The target is enoyl-CoA hydratase domain-containing protein 3, mitochondrial, from Dracunculus medinensis.

Target sequence: MVATCDIVIAGQNALFSTPGAEVGLFCSTPGIALARAVPTKVAMDMLLTAEPIDAQRAMQIGLISRIVVDDHVSSEALKVATKIAALSRTVITLGKKFFYTQTQLPVIDAYKMGERIMIENLCLKDAQEGIAAFIDKRAPRWTHTNDKNV

Starting minibinder: SRFVDYSEEVDDDGIVFRTYRYADAQGRITREVVHVPNDIDDDDPLVTVTLFYDPNGKGKPLVAAIEVNDQ

Structure prediction before any mutation:
Amino acid sequence: MVATCDIVIAGQNALFSTPGAEVGLFCSTPGIALARAVPTKVAMDMLLTAEPIDAQRAMQIGLISRIVVDDHVSSEALKVATKIAALSRTVITLGKKFFYTQTQLPVIDAYKMGERIMIENLCLKDAQEGIAAFIDKRAPRWTHTNDKNV
Amino acid sequence: SRFVDYSEEVDDDGIVFRTYRYADAQGRITREVVHVPNDIDDDDPLVTVTLFYDPNGKGKPLVAAIEVNDQ
């Protein structure tokens, strides 16, 4: 589900439309997902006209993250996925959960939550390992657990 | 979708990645799940790539959606 995924990579010749995107863009509920991914007037244009937009336009409006040569879509996606998979699972899980939660909050409440999440993140063993590894210019050794150094 | 196979690759930093591949009824790879080995007892995928194909294309995907799983 492209509009609800974290990252989208498209080939130069990809086309995007609603409903039932021609190049496999399947949103679970097009209006709900699209309204959250792109500006309202663009979402309404796409929903009402069903006219396709190209990859360049999709990137301009924030529907997709990257454009690559068509033959490189799979390889670029795997490269991004492996880079993310090399990160601490518990740190990324905490951060992703916070990110999508705070977008639904008033800005003051989002910052209050962010302060608590930062403290929790810094207490994680993996967060401290990441900082130490960065300072020491070495690869981090993740536990991938939510163990803490309190 | 149906499990097909997996492969392992080693990056320049020596990190080993295992990618599980799944296909649709036509045999096209539609989903790839990337793990770092030594987490094999974890049932949750680490990063999921969903691949979308042009119906009139040459069997290569034109769009990839990446989801970091938070389980």
């Amino acid at each position: 589900m492209v509009a609800t995924c974290d990252i989208v990579i498209a080939g130069q010749n990809a086309l995007f439309s609603t409903p039932g995107a021609e190049v496999g863009l399947f949103c679970s509920t097009p209006g709900i997902a699209l309204a959250r991914a792109v500006p309202t007037k663009v979402a309404m244009d796409m929903l009402l006209t069903a006219e396709p937009i190209d990859a360049q336009r999709a990137m301009q409006i924030g529907l997709i993250s990257r454009i690559v040569v068509d033959d490189h879509v799979s390889s670029e996606a795997l490269k991004v996925a492996t880079k993310i998979a090399a990160l601490s699972r518990t740190v990324i899980t905490l951060g992703k959960k916070f990110f999508y939660t705070q977008t639904q909050l008033p800005v003051i409440d989002a910052y209050k939550m962010g302060e608590r999440i930062m403290i929790e993140n810094l207490c994680l063993k993996d967060a401290q390992e990441g900082i130490a590894a960065f300072i020491d210019k070495r690869a981090p050794r993740w536990t991938h657990t939510n163990d803490k150094n309190v | 979708s149906r499990f097909v196979d997996y492969s392992e690759e080693v990056d320049d930093d020596g990190i080993v990645f295992r990618t599980y591949r799944y296909a649709d009824a036509q045999g096209r790879i539609t989903r790839e799940v990337v793990h770092v080995p030594n987490d094999i007892d974890d049932d949750d995928p680490l990063v999921t790539v969903t691949l979308f194909y042009d119906p009139n294309g040459k069997g290569k995907p034109l769009v990839a959606a990446i989801e970091v799983n938070d389980q």

All structures and all effects on binding described here came from computation rather than from experiment.

The first trial made the edit L46I in the binder's fourth strand, where Leu46 lay against the target's Ala85 and Arg89. Predicted affinity was essentially unchanged, and the parent sequence, meaning the best design so far, stayed as it was. Isoleucine met the same partners, as might be expected of a hydrophobic side chain of equal size.

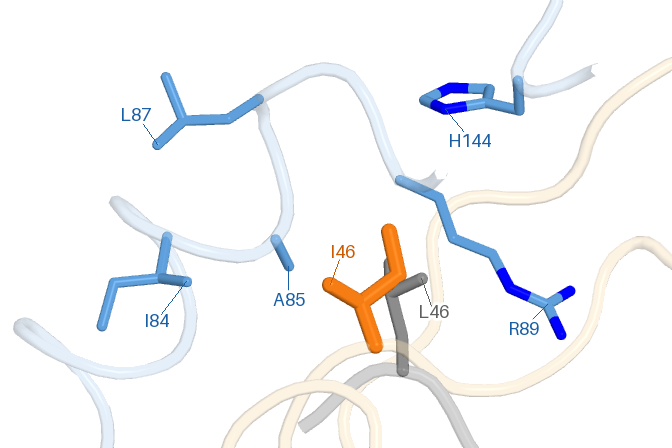
L46I near the target's Ala85 and Arg89, with the old side chain gray, the new one orange and target residues blue. Dashes in these pictures mark polar contacts in a single prediction; some don't hold up in repeat predictions, and the text doesn't count them.

Trial 2, K60L, replaced a loop lysine that rested against the target's Asp71. The variant was predicted to bind about as well and was not kept. Leucine only grazed Asp71, which suggested that the lysine's contact had contributed little.

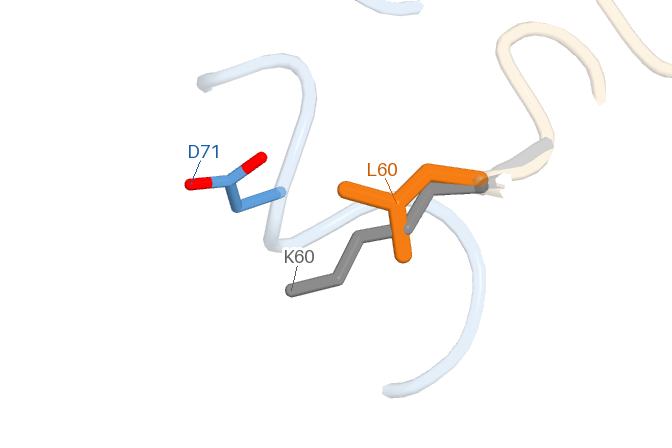
K60L beside the target's Asp71.

In the binder's fifth strand, Ala64 formed a backbone hydrogen bond with the target's Ile9, and trial 3 enlarged it with A64L. Predicted affinity held level, so alanine stayed. Leucine kept the bond and reached Val73, Ser74 and Ala77 on a target helix, but the binder's Phe17 lost its contacts farther along that helix. The gains and losses may have cancelled.

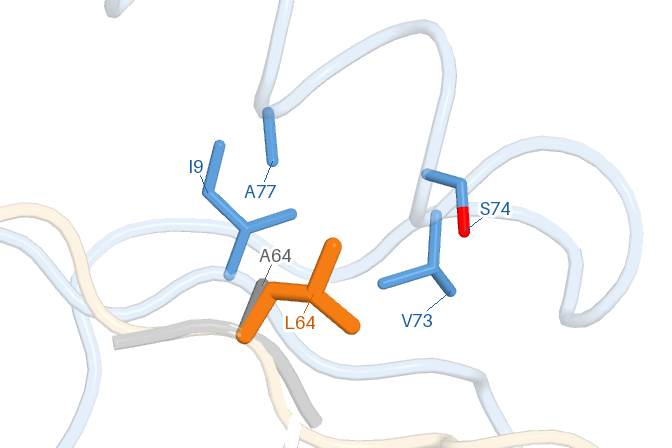
A64L among the target's Ile9, Val73, Ser74 and Ala77.

Trial 4 tested V34M in the third strand, where valine touched the target's Thr82. Predicted affinity decreased, and the edit was dropped. Methionine added contacts with the target's Ala81 and Ala85, so a shortage of contacts was not the explanation. A long, flexible side chain may have suited the strand less well than a β-branched valine.

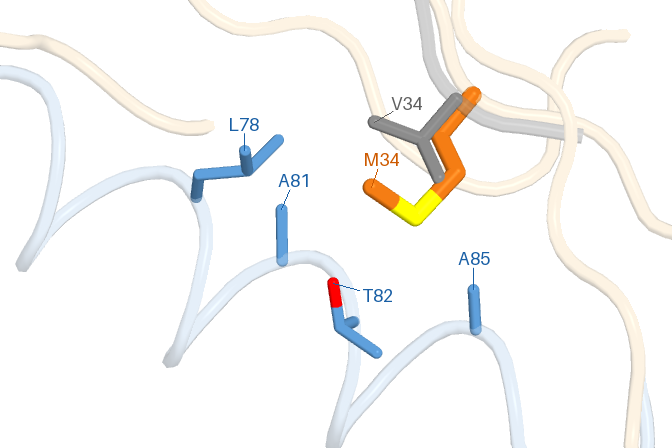
V34M facing the target's Ala81, Thr82 and Ala85.

Trial 5, Y53K, changed a fourth-strand tyrosine that had no lasting contact with the target. This design was predicted to bind better and became the parent sequence. Lysine made no lasting contact either, but the binder's Val34, Val36 and Asn38 now met the target's Leu78, Ala81 and His144, respectively, while its Phe17 left the helix. Any benefit was presumably indirect, through how the binder's sheet sat.

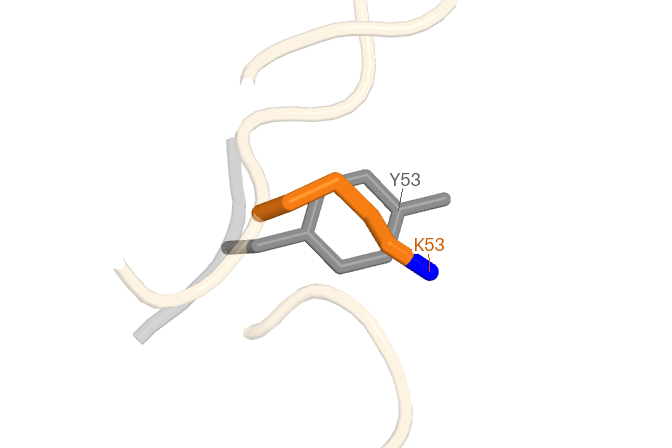
Y53K, with no target residue close enough to draw.

Trial 6 combined A64S/I66D in the fifth strand. Ala64 paired with the backbone of the target's Ile9, while Ile66 paired with Asp6 and Ile7 and nestled among Ile7, Ile9, Ala77 and Val80. The variant was predicted to bind worse and was discarded. The binder adopted a different pose, with Ser64 brushing the target's Ser17 and Asp66 against its Pro30. Burying a charge in the hydrophobic site of Ile66 would probably have been costly, although neither edit was tested alone.

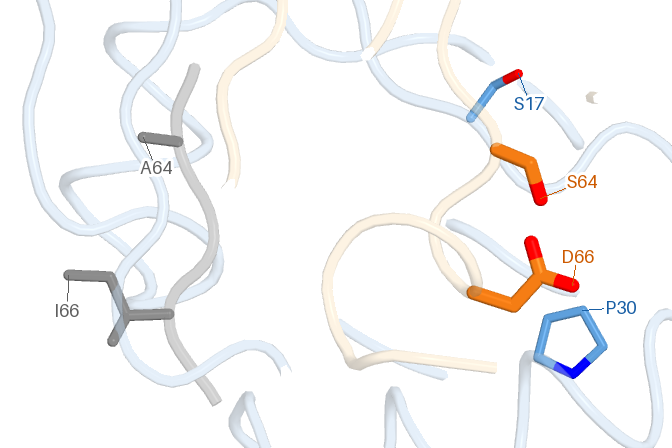
A64S/I66D near the target's Ser17 and Pro30, with the old binder laid onto the new pose.

Next came D42I/D44Y/L51F, in trial 7. On the binder's loop, Asp42 skimmed the target's Arg89, and Asp44 held it through a salt bridge and a backbone hydrogen bond. Leu51, in the fourth strand, touched the target's Ser74. Predicted affinity hardly moved, and the parent sequence stood. Ile42 had no stable partner, Tyr44 kept only the backbone bond, and Phe51 extended to the target's Ala77 and Leu78. The broader packing may have offset the lost salt bridge.

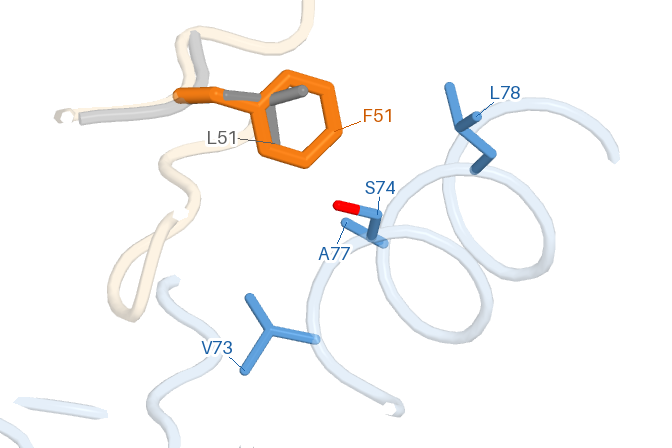
L51F against the target's Ser74, Ala77 and Leu78.

Trial 8 introduced N38Q/L46M, where the loop residue Asn38 touched the target's His144 and Leu46 touched its Ala85 and Arg89. Predicted affinity increased, and both edits were carried forward. Gln38 stayed against His144, while Met46 added the target's Ile84 and Ile92 to leucine's partners. The binder's tail also engaged, with Asp70 hydrogen-bonding to the target's Arg89 and Gln71 to the backbone of His144. Methionine's reach into a hydrophobic patch was a plausible cause, but the edits were not separated.

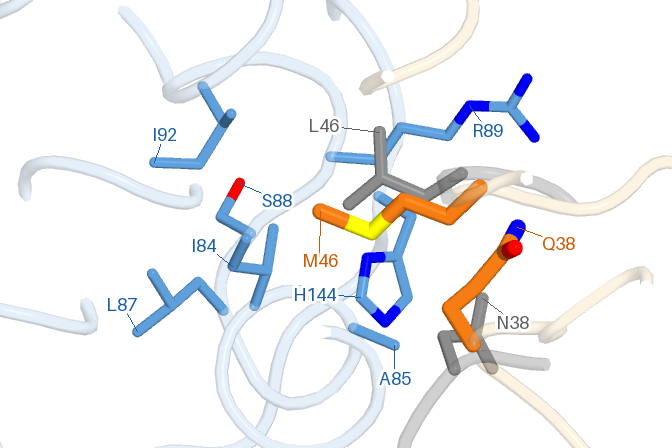
N38Q/L46M among the target's Ile84, Ala85, Arg89, Ile92 and His144.

In trial 9, Q38M/V47E/D70E altered three binder residues. Gln38 lay against the target's His144, Val47 in the fourth strand against Ala81, Ile84 and Ala85, and Asp70 made a backbone hydrogen bond to Arg89. The result was predicted to bind worse and was set aside. Met38 touched Arg89 and His144, Glu47 hydrogen-bonded to the backbone of Ala85, and Glu70 lost the bond to Arg89. A carboxylate beside the nonpolar Ala81 and Ile84 was one likely liability, though the other edits may have shared the blame.

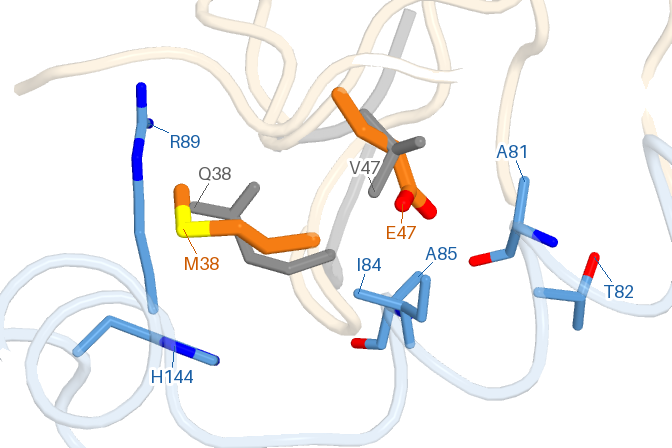
Q38M/V47E near the target's Ala81, Ile84, Ala85, Arg89 and His144.

The fifth-strand residue Glu67 formed a salt bridge with the target's Lys96, and trial 10 replaced it through E67L. Predicted binding was much the same, so glutamate remained. Leucine made only glancing contact with the target's Cys5, Asp6 and Lys96. The salt bridge seemed dispensable, although a new one between the binder's Lys60 and the target's Asp71 may have compensated.

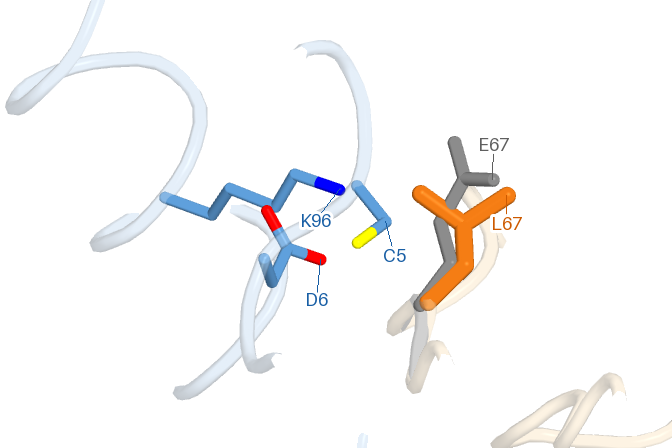
E67L beside the target's Cys5, Asp6 and Lys96.

Trial 11, K58S, shortened a loop lysine with no consistent target partner. It made no appreciable difference to predicted affinity and was not adopted. Serine had no such partner either, and the rest of the interface was undisturbed.

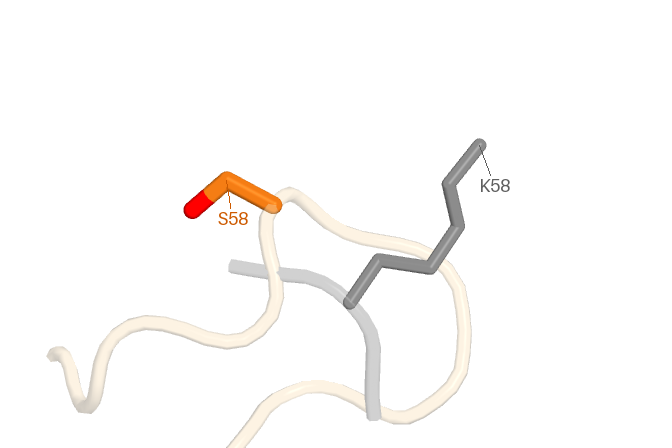
K58S, with no target residue near enough to show.

Trial 12 paired M46E/A64L. Met46 sat among the target's Ile84, Ala85, Arg89 and Ile92, and Ala64 was bonded to the backbone of its Ile9. Predicted affinity decreased sharply, and the pair was rejected. The binder could not be placed reliably, so no new contacts could be read. Glutamate would have suited the two isoleucines poorly, despite the nearby arginine. However, Leu64 had been tolerated only in an earlier parent sequence and could also have contributed.

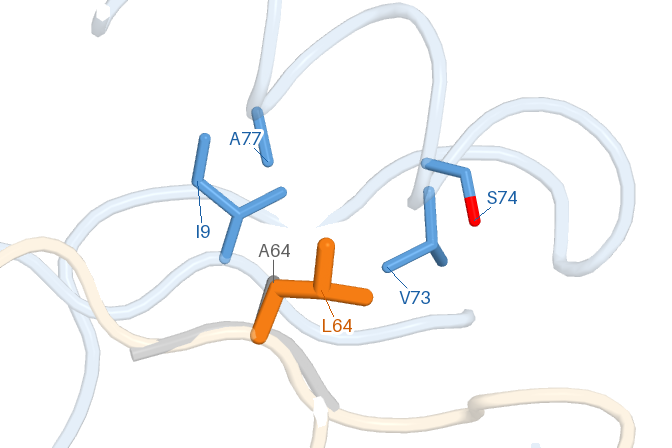
A64L with the target's Ile9, Val73, Ser74 and Ala77.

Trial 13 made D44G/K60R/L62Y. Asp44 had its salt bridge and backbone bond to the target's Arg89, and Lys60 touched Asp71. Leu62, in the fifth strand, paired with the backbone of the target's Gly11 and contacted Ala14 and Asp70. The variant was predicted to bind comparably and was passed over. Arg60 formed a salt bridge with Asp71, Gly44 lost the one with Arg89, and Tyr62 no longer touched Asp70. The backbone bonds at both 44 and 62 survived, perhaps explaining the tolerance.

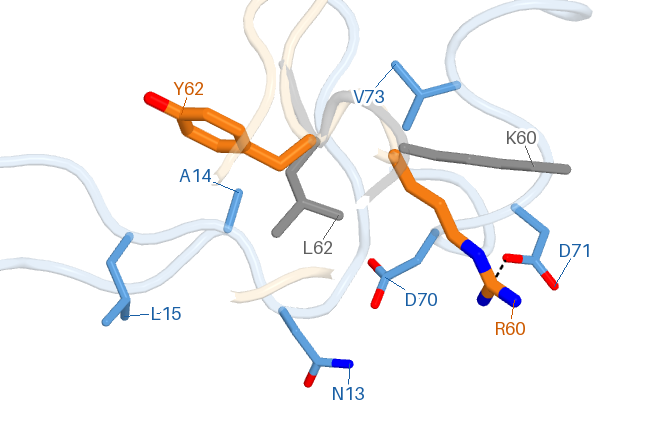
K60R/L62Y near the target's Ala14, Asp70 and Asp71.

V34L/Q71L followed in trial 14. Val34 touched the target's Leu78, while the binder's terminal Gln71 lay against Arg89 and Thr90 and hydrogen-bonded to the backbone of His144. Predicted affinity stayed about level, and neither edit was retained. Leu34 was only marginally in contact with Leu78, and Leu71 kept the packing without the hydrogen bond, implying that this bond was not essential.

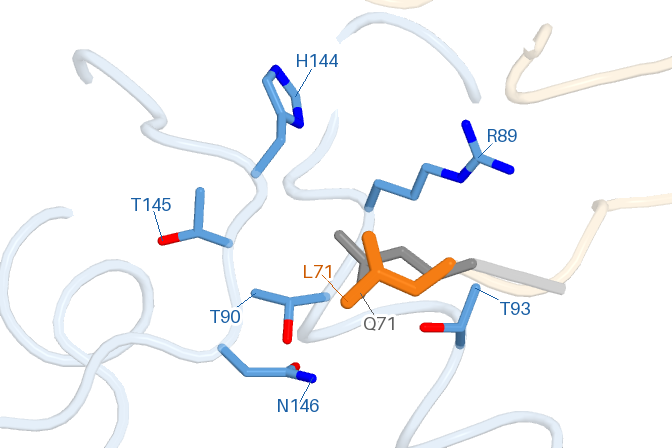
Q71L by the target's Arg89, Thr90 and His144.

Trial 15, Q71N, shortened that same glutamine, with its contacts to the target's Arg89, Thr90 and His144. The design was predicted to bind neither better nor worse, leaving the parent sequence in place. Asparagine reached only Arg89. A chain end is often mobile, which may be why its contacts counted for little.

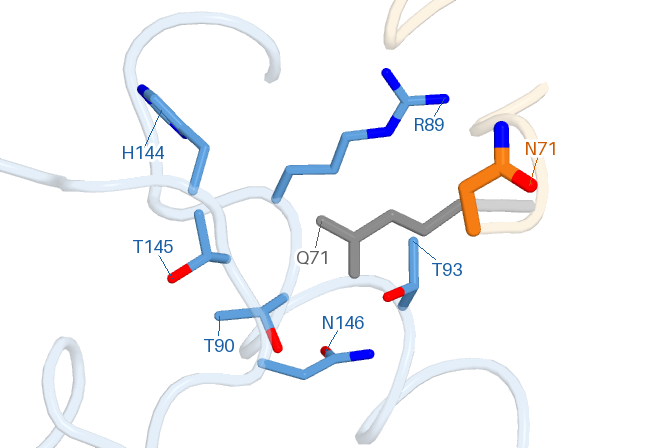
Q71N by the target's Arg89, Thr90 and His144.

Trial 16 tried Q38N/M46F, with Gln38 starting against the target's His144 and Met46 against Ile84, Ala85, Arg89 and Ile92. Predicted affinity was similar, and the pair was not taken forward. Asn38 still touched His144, while Phe46 exchanged Ile84 for the target's Ser88 and kept the rest. Since Asn38 now did as well as Gln38 had, the earlier gain may have come from position 46 reaching Ile92, as methionine and phenylalanine did but leucine and isoleucine did not.

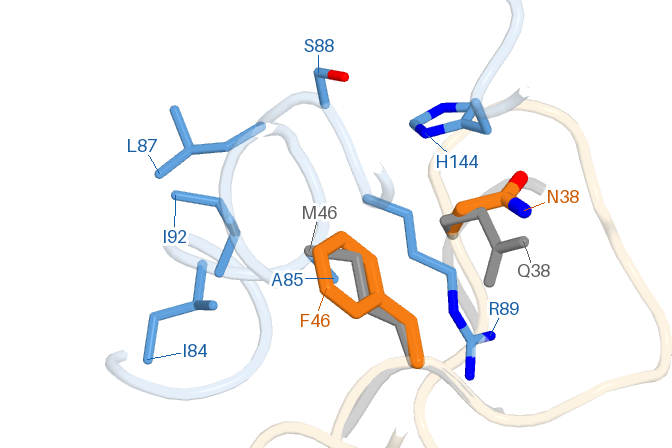
Q38N/M46F among the target's Ala85, Ser88, Arg89, Ile92 and His144.

Trial 17 made the single edit A64M at the alanine paired with the target's Ile9. This variant was predicted to bind far worse and was discarded. Methionine kept the backbone bond and met the target's Val73, Ser74 and Ala77, while the binder's Val34, Gln38 and Leu51 lost contacts. Extra bulk may have nudged the sheet off the helix. Yet leucine had met the same residues without penalty in trial 3, so side-chain shape or the changed parent sequence probably mattered too.

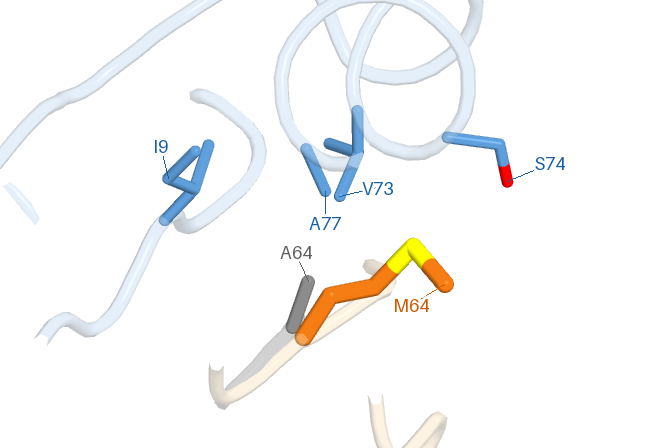
A64M among the target's Ile9, Val73, Ser74 and Ala77.

Trial 18 combined V33I/P37L/K53Y. In the third strand, Val33 had no lasting target contact and Pro37 just brushed the target's Ala85, while Lys53 had no regular partner. The design was predicted to bind better and became the parent sequence. None of the new residues steadily touched the target, but the binder's Ile15 and Phe17 met the target's Ala85 and Leu78, respectively, and Gln38 hydrogen-bonded to the backbone of Ala85. Replacing proline may have regularized the strand, though no edit was isolated. The return of Tyr53 suggested that lysine's earlier advantage depended on context.

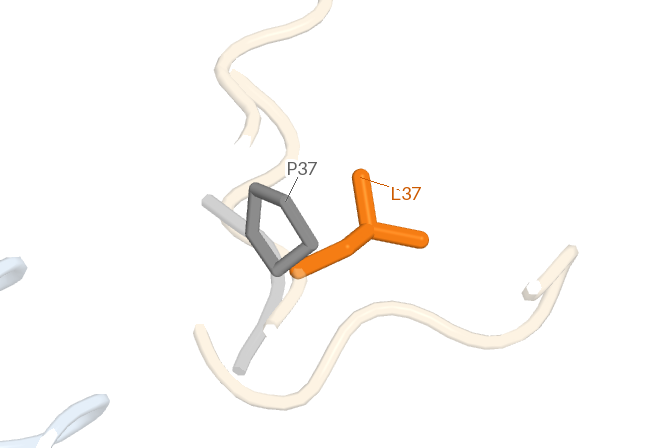
P37L, with no target residue close enough to draw.

That design was the best overall. It differed from the start by V33I/P37L/N38Q/L46M and was predicted to bind far better, with a confidently modelled interface.

Final sequence: SRFVDYSEEVDDDGIVFRTYRYADAQGRITREIVHVLQDIDDDDPMVTVTLFYDPNGKGKPLVAAIEVNDQ

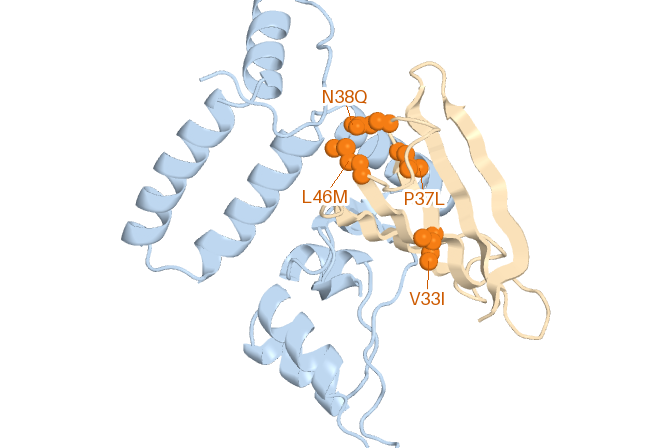
The final complex, with the target pale blue, the binder pale orange and side chains that differ from the start as orange spheres.

For this target, the predictions favored a binder strand that paired with the backbone of the target's Asp6, Ile7, Ile9 and Gly11 through positions 62, 64 and 66. Alanine was the safest choice at 64, and hydrophobic Ile66 suited the site formed by the target's Ile7, Ile9, Ala77 and Val80. Against the target's helices, they favored methionine or phenylalanine at 46 to reach Ile92, valine at 47 against Ala81 and Ile84, and valine or leucine at 34. An amide side chain at 38 lay well beside the target's His144, and the binder's backbone at 44, 45 and 70 held Arg89.

Salt bridges from binder positions 44, 60 and 67, and the side chain at 71, appeared to matter less, while residues without target contacts could still influence the fit. The predictions argued against methionine at 34 or 64, and against acidic residues at 46, 47 or 66, although those acids were only tested alongside other edits.